User: Which surface of the target does this binder cover? The target is an effector-binding domain-containing protein from Alphaproteobacteria, possibly just one domain of it, and the design is an 85-residue minibinder.

Target sequence: MTEYKMVTVEPAAYLYEERTCSMDPKCISEAMGSAFQSVASFIADKEITSAGNPLAVYVTFDPDKMPFRAGFVVSEEDARKAKGDVKCDVLPDGDVLNFVHRGPYAMLRDSYVAMMKHLEVKGMSVGMPSWEIYLNDPSTVASEADLETDVYVTVA

Starting design: MLYFLQEAMKIFDGEDAKAARKVLKESKLPHYFKFLAALASFRLGEDAEEVKERIRRLLKEVPEEDKDFRRLLEKAIEEIEKRAQ

Predicted starting complex, target first:
């Protein structure tokens, strides 16, 4: 049972690479995997130790293409080590909508639809940026049902 | 990710789909997401009358001068009605 809650978040710096892909799930999965792998290699090369869970950040929305940022939250100090294709930015602080999606990534759409209906009842709507933090590794769970995705959405 | 909602645009086809994407690209973000959420809800099985009412409420929020977006919302109501018959 998904709980939707307004939370106050602190600013968080992150390192990322941007990708743009089609809406095809395979293209999305491959582009995210490629970007995470590239940023993880950069982090290892720079001996950065402050990196947390992987995240995806959506700062713009295009009806035809899916631009996204894939990377890791890091300390402010380590964010300043960004170079080349690896960029840094800061997640917004303040009040955002949060929920944890438990289950396969393919079912995220159902959770987002329910969340948006919940917000509409309250006279609110989603905005940008939004971001997802992947709390456990698909390779380490016994089932996709055990996956946990921590979702944050700007509201208006 | 909110991009999952884009599949809901399949309610439109052909030239209607092209027109819809253009209008959505030019529209304000909150109205755009409210519209996509309603369409996605319909594709996931929400009652057609409830979805049409959500779109009608959105029509009241959209400025009169935004004629293209208002026309898109009206077209969506028509497409939902056809599929509910």
């Amino acid at each position: 049972m998904t709980e939707y809650k307004m939370v106050t978040v602190e600013p968080a710096a992150y390192l990322y690479e941007e990708r743009t892909c089609s809406m095809d799930p395979k293209c999305i999965s491959e582009a995210m995997g490629s970007a995470f792998q590239s940023v993880a290699s950069f982090i290892a090369d720079k001996e950065i130790t402050s990196a947390g869970n992987p995240l995806a950040v959506y700062v713009t929305f295009d009806p035809d293409k899916m631009p996204f940022r894939a990377g890791f939250v890091v300390s402010e100090e380590d964010a300043r080590k960004a170079k080349g294709d690896v960029k840094c930015d800061v997640l917004p602080d303040g009040d955002v909508l949060n929920f944890v999606h438990r289950g396969p990534y393919a079912m995220l759409r159902d959770s987002y639809v329910a969340m948006m209906k919940h917000l509409e009842v309250k006279g609110m709507s989603v905005g940008m940026p939004s971001w997802e933090i992947y709390l456990n590794d698909p390779s380490t769970v016994a089932s996709e049902a055990d996956l946990e995705t921590d979702v944050y959405v700007t509201v208006a | 990710m909110l991009y999952f909602l884009q599949e809901a645009m399949k309610i439109f086809d052909g030239e209607d789909a092209k027109a819809a994407r253009k209008v959505l690209k030019e529209s304000k973000l909150p109205h755009y997401f409210k519209f996509l959420a309603a369409l996605a809800s319909f594709r996931l099985g929400e009652d057609a009358e409830e979805v049409k009412e959500r779109i009608r409420r959105l029509l009241k929020e959209v400025p009169e001068e935004d004629k293209d977006f208002r026309r898109l919302l009206e077209k969506a109501i028509e497409e939902i009605e056809k599929r509910a018959q």

Reply: It covers a largely hydrophobic surface that includes target Y58 on a strand, F61, M66 and M128 in loops, and I28, Y112, V113 and M116 in helices. Charged target residues such as D64, K117 and E120 also take part. All the structures and outcomes here are computed predictions, and none is a measurement.

User: What does the replacement R21E do in the first round?

Reply: Binder R21, in helix 2, forms a salt bridge with target D64 and a hydrogen bond to the backbone of P63. Glutamate is predicted to strengthen binding, and this design becomes the current lead. E21 rests against both residues, despite sharing the negative charge of D64. The binder settles differently: its L2 gains target I28, Y58 and F68, while its F4, K34 and E50 lose target R109, S125 and K117, respectively. The benefit may come from this repositioning more than from glutamate's own contacts.

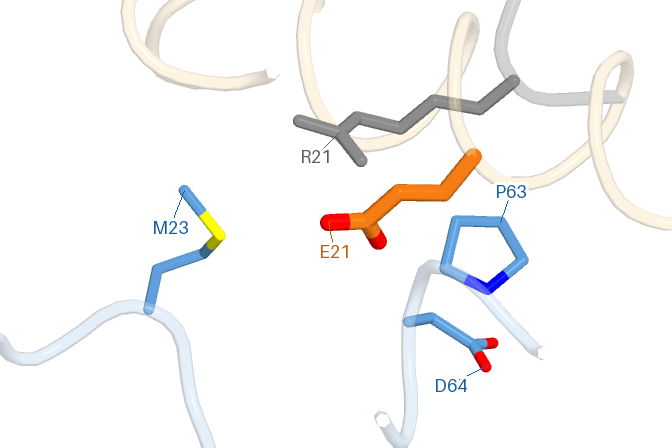
R21E beside target M23, P63 and D64, with the old side chain in gray, the new one in orange and target residues in blue. Dashes in these pictures mark polar contacts in a single prediction; a bond that most other predictions lack is treated as absent in the text.

User: How about A37N?

Reply: Binder A37, in helix 3, lies against target M116. Predicted affinity decreases sharply, so alanine stays. The variant cannot be placed reliably, leaving its contacts unknown. A larger, polar side chain probably fits poorly against the methionine.

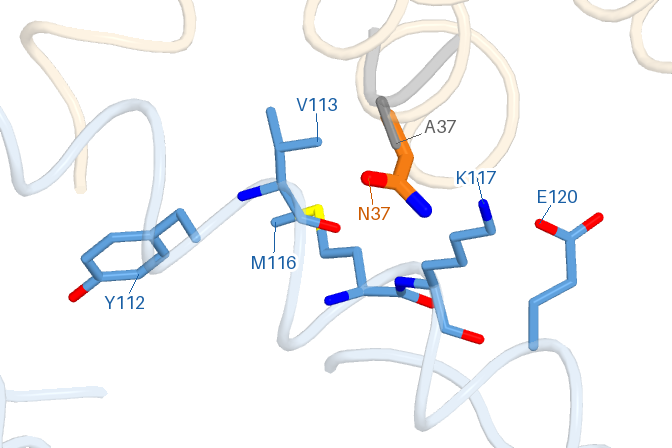
A37N overlaid on the earlier design's pose, with target Y112, V113, M116, K117 and E120.

User: What happens with L29Y?

Reply: Binder L29, also in helix 3, touches target G127 and M128. The replacement is predicted to be neutral and is not kept. Tyrosine finds no consistent partner, and binder K25 loses a salt bridge to target D64, which suggests that these contacts contribute little.

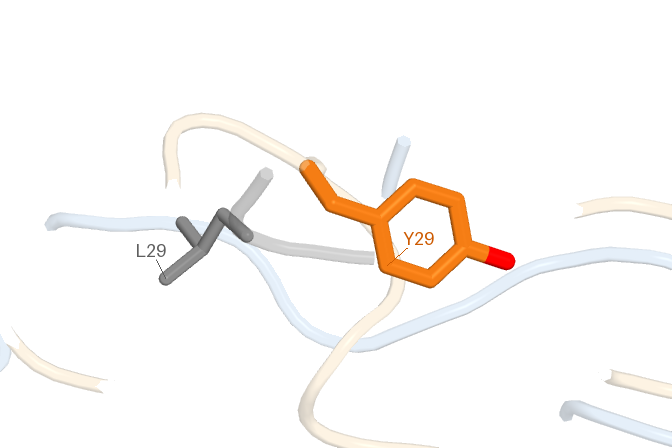
L29Y with the old binder overlaid on the new pose and no target residue near enough to draw.

User: And F4D?

Reply: In the current lead, binder F4 in helix 1 sits against target Y112, V113 and M116. Aspartate is predicted to destabilize the complex severely, and F4 is retained. No dependable binding arrangement emerges. The likely cost is trading an aromatic ring for a short, charged group that would have to shed water to occupy a hydrophobic patch.

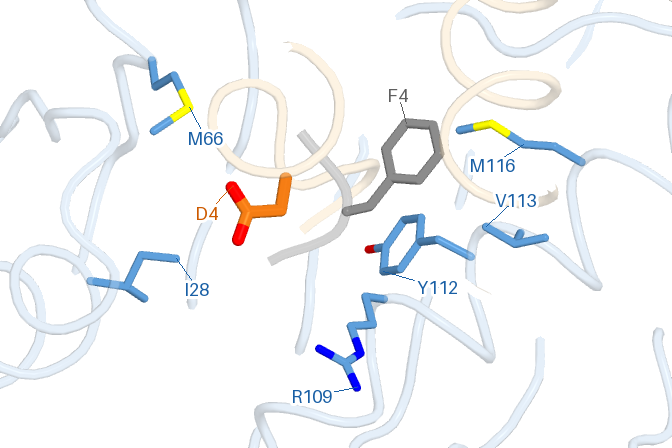
F4D overlaid on the earlier design's pose, with target I28, M66, R109, Y112, V113 and M116.

User: What does M1P do at the binder's N-terminus?

Reply: Binder M1 contacts target Y58 and Y112, and its backbone hydrogen-bonds to target E132. Proline is predicted to be strongly deleterious, so the lead is unchanged. The binder's placement becomes uncertain. Proline lacks methionine's reach and ties the backbone nitrogen into a ring, which could disturb both the packing and the hydrogen bond.

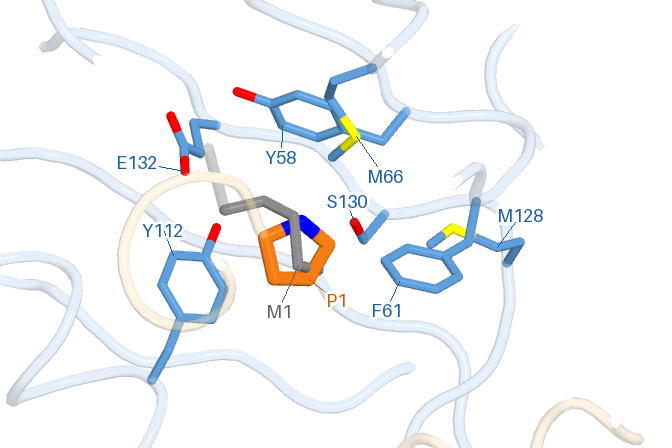
M1P with target Y58, F61, M66, Y112, M128, S130 and E132.

User: How does L44M fare?

Reply: Binder L44, in helix 3, meets target R109, D110 and V113. The modelled interface deteriorates, and leucine stays. Methionine keeps D110 and V113 but loses R109, while binder R54 comes near the similarly positive target K117. Branched leucine may cover this stretch of target helix better than a flexible, linear chain.

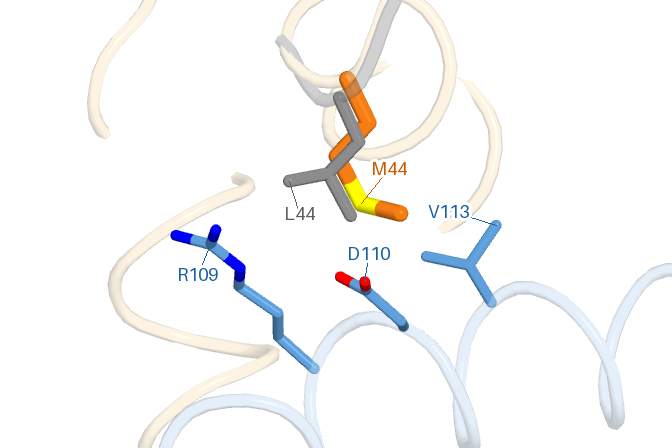
L44M with target R109, D110 and V113.

User: What about L5I?

Reply: Binder L5, in helix 1, touches target M66 in the current lead. Predicted affinity increases, and L5I is carried forward with R21E. Isoleucine keeps M66 and adds target F61 and P63, although binder Q6 loses contact with target I28 and its hydrogen bonds to the backbone of S22 and D24. Branching nearer the backbone seems to suit the nonpolar face of the target's F61 loop.

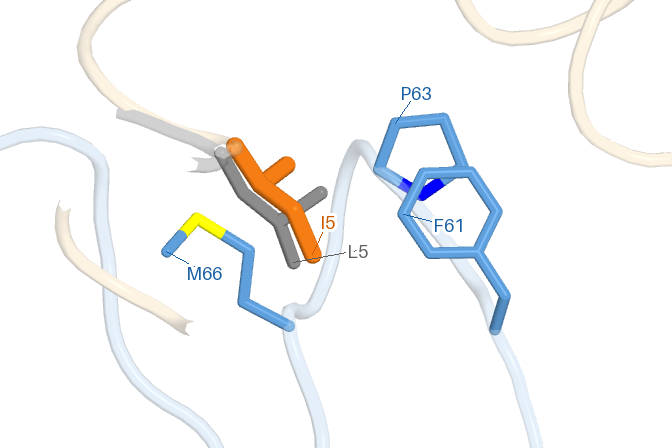
L5I with target F61, P63 and M66.

User: What comes of A38Y?

Reply: Binder A38, in helix 3, has no regular partner on the target. Predicted affinity is essentially unchanged, so the replacement is left out. Tyrosine leans on target E120 and hydrogen-bonds to it, but binder R54 loses its salt bridge to that same glutamate. One interaction may simply offset the other.

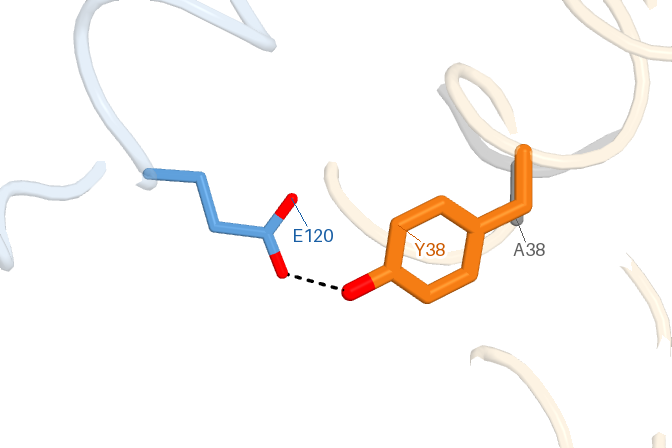
A38Y with target E120.

User: And the round with L2V?

Reply: Binder L2, in helix 1, nestles among target I28, Y58, M66 and F68. Valine is predicted to weaken binding greatly and is dropped. It reaches only I28 and Y58. Elsewhere, binder M9 loses target P63 and binder F4 gains target R109. Valine is probably too short to fill this hydrophobic pocket.

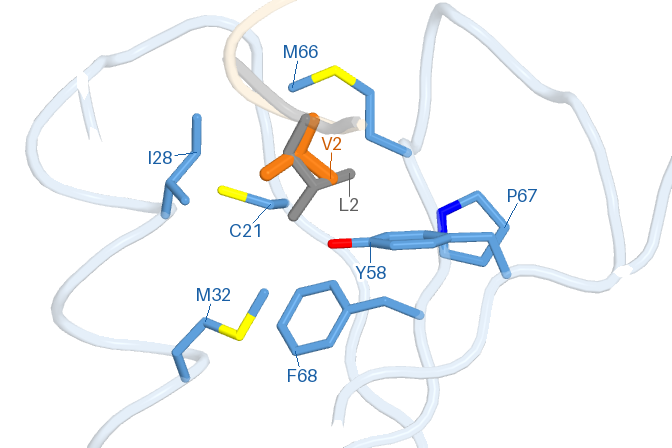
L2V with target C21, I28, M32, Y58, M66, P67 and F68.

User: What is the effect of K25F?

Reply: Binder K25, in helix 2, lies along target D62 and forms a salt bridge with it. The modelled interface deteriorates badly, so lysine remains. Phenylalanine still touches D62 but cannot pair with its charge, a likely explanation. A new backbone hydrogen bond from binder M1 to target Y112 evidently does not compensate.

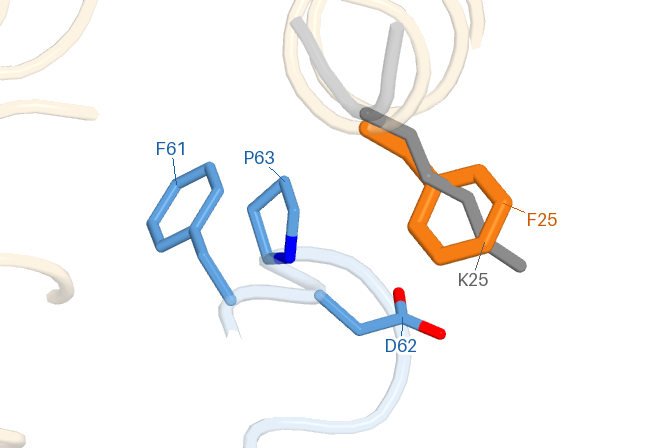
K25F with target F61, D62 and P63.

User: What does M1P do now that the lead includes L5I?

Reply: Binder M1 still touches target Y58 and Y112, with its backbone bonded to E132. Proline is again predicted to destabilize the complex greatly and is discarded. As before, no trustworthy placement results, consistent with a need for methionine's packing, its backbone geometry, or both.

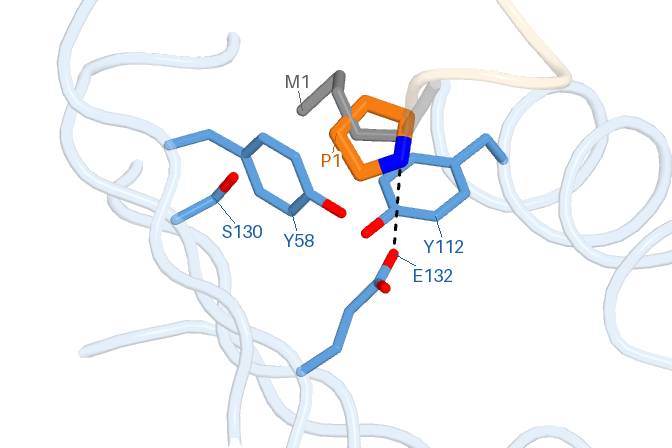
M1P with target Y58, Y112, S130 and E132.

User: How does L2F turn out?

Reply: Binder L2 occupies the pocket lined by target I28, Y58, M66 and F68. Predicted affinity decreases steeply, and leucine is kept. Phenylalanine retains those partners and adds target C21, M23 and M32. Binder I5 and F33 gain target M23 and M128, respectively, while binder Y3 and M9 lose target I28 and P63. The contacts alone do not explain the drop, but alongside valine it suggests a pocket that is selective for size and shape.

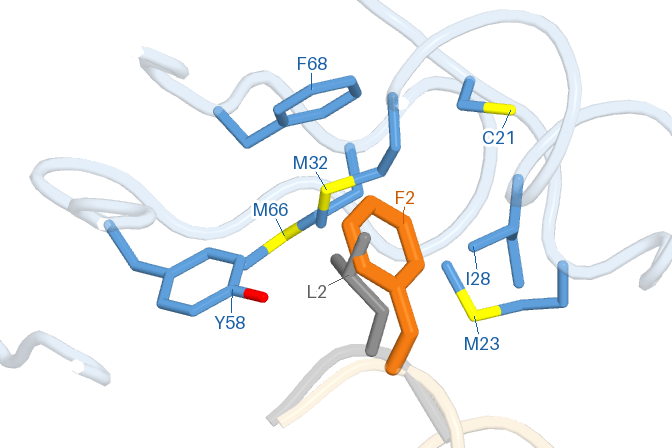
L2F with target C21, M23, I28, M32, Y58, M66 and F68.

User: What about Y32I?

Reply: Binder Y32, in helix 3, rests on target F61. Isoleucine is predicted to be beneficial, and joins R21E and L5I in the current lead. It keeps the F61 contact, and binder L24 now reaches that ring too, while binder L29 loses target G127. A smaller aliphatic side chain may let the binder close more snugly around F61.

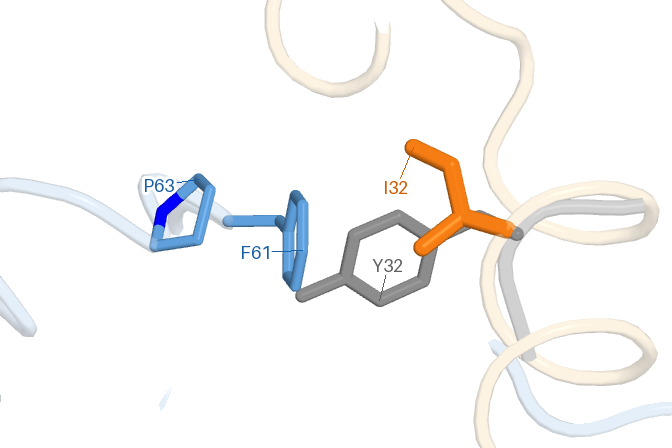
Y32I with target F61 and P63.

User: What does L29I change?

Reply: Binder L29 now contacts target F61 and M128. The modelled interface neither improves nor deteriorates appreciably, so the lead stands. Isoleucine keeps M128 and exchanges F61 for target G127. As with tyrosine earlier, the position appears tolerant.

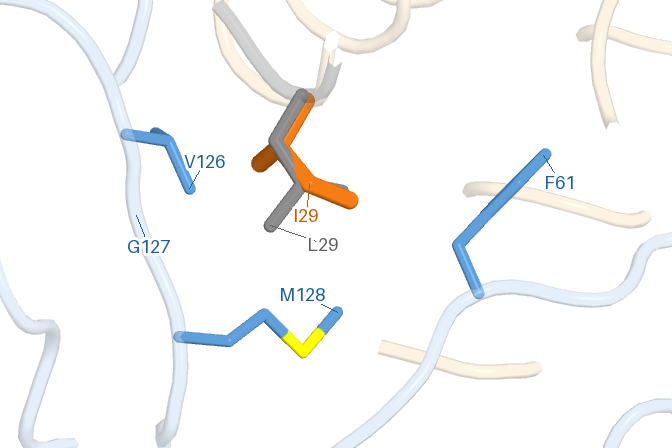
L29I with target F61, V126, G127 and M128.

User: And L2F on the lead that carries Y32I?

Reply: Binder L2 still sits among target I28, Y58, M66 and F68. Phenylalanine is predicted to weaken binding, less drastically than before, and is not adopted. This time it touches target C21, S22, M23, I28 and M66, losing Y58 and F68. Binder I5 gains target M23, and binder K10 approaches target R109, another positive charge. The ring may be too bulky to sit where leucine does.

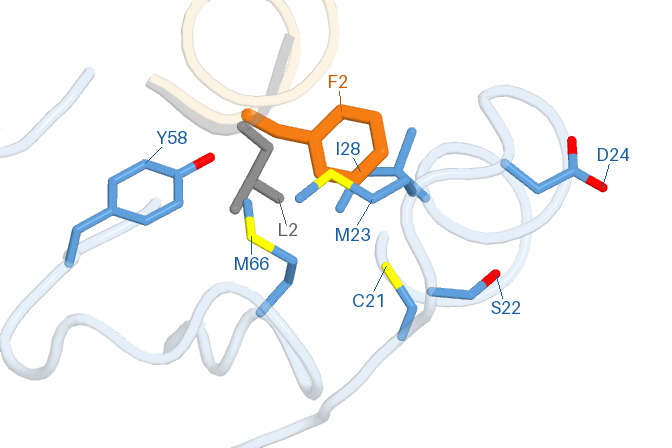
L2F with target C21, S22, M23, D24, I28, Y58 and M66.

User: Which design is best overall?

Reply: The one carrying R21E, L5I and Y32I. It is predicted to bind far better than the starting design, and its interface is modelled with confidence.

Final design: MLYFIQEAMKIFDGEDAKAAEKVLKESKLPHIFKFLAALASFRLGEDAEEVKERIRRLLKEVPEEDKDFRRLLEKAIEEIEKRAQ

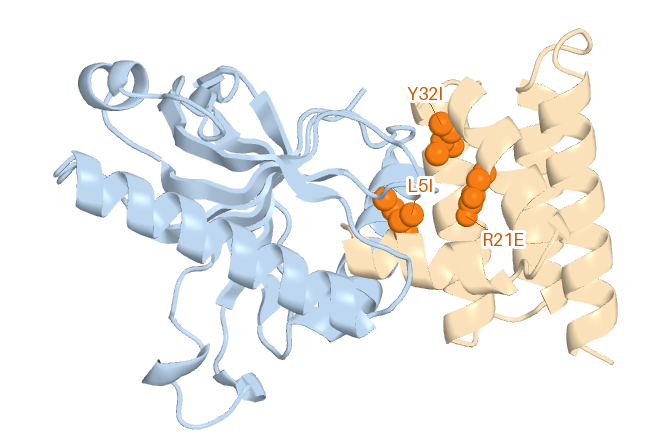
The whole final complex, with the target in pale blue, the binder in pale orange and side chains that differ from the start as orange spheres.

User: So what does this target want from a binder?

Reply: The predictions favor a hydrophobic N-terminal anchor. Binder M1 lies on target Y58 and Y112 with its backbone bonded to E132, binder L2 fills the pocket of target I28, Y58, M66 and F68, and binder F4 covers target Y112, V113 and M116. They also favor aliphatic side chains around target F61, notably isoleucine at binder positions 5 and 32, along with a small alanine at 37 against target M116 and leucine at 44 against target V113.

Among charged binder positions, they favor lysine at 25 beside target D62 and D64, and glutamate over arginine at 21, possibly through its effect on the pose. Binder positions 29 and 38 look tolerant of the replacements tried. The predictions argue against proline at 1, valine or phenylalanine at 2, aspartate at 4, phenylalanine at 25, asparagine at 37 and methionine at 44. On this surface, a side chain's fit seems to matter more than how many residues it touches.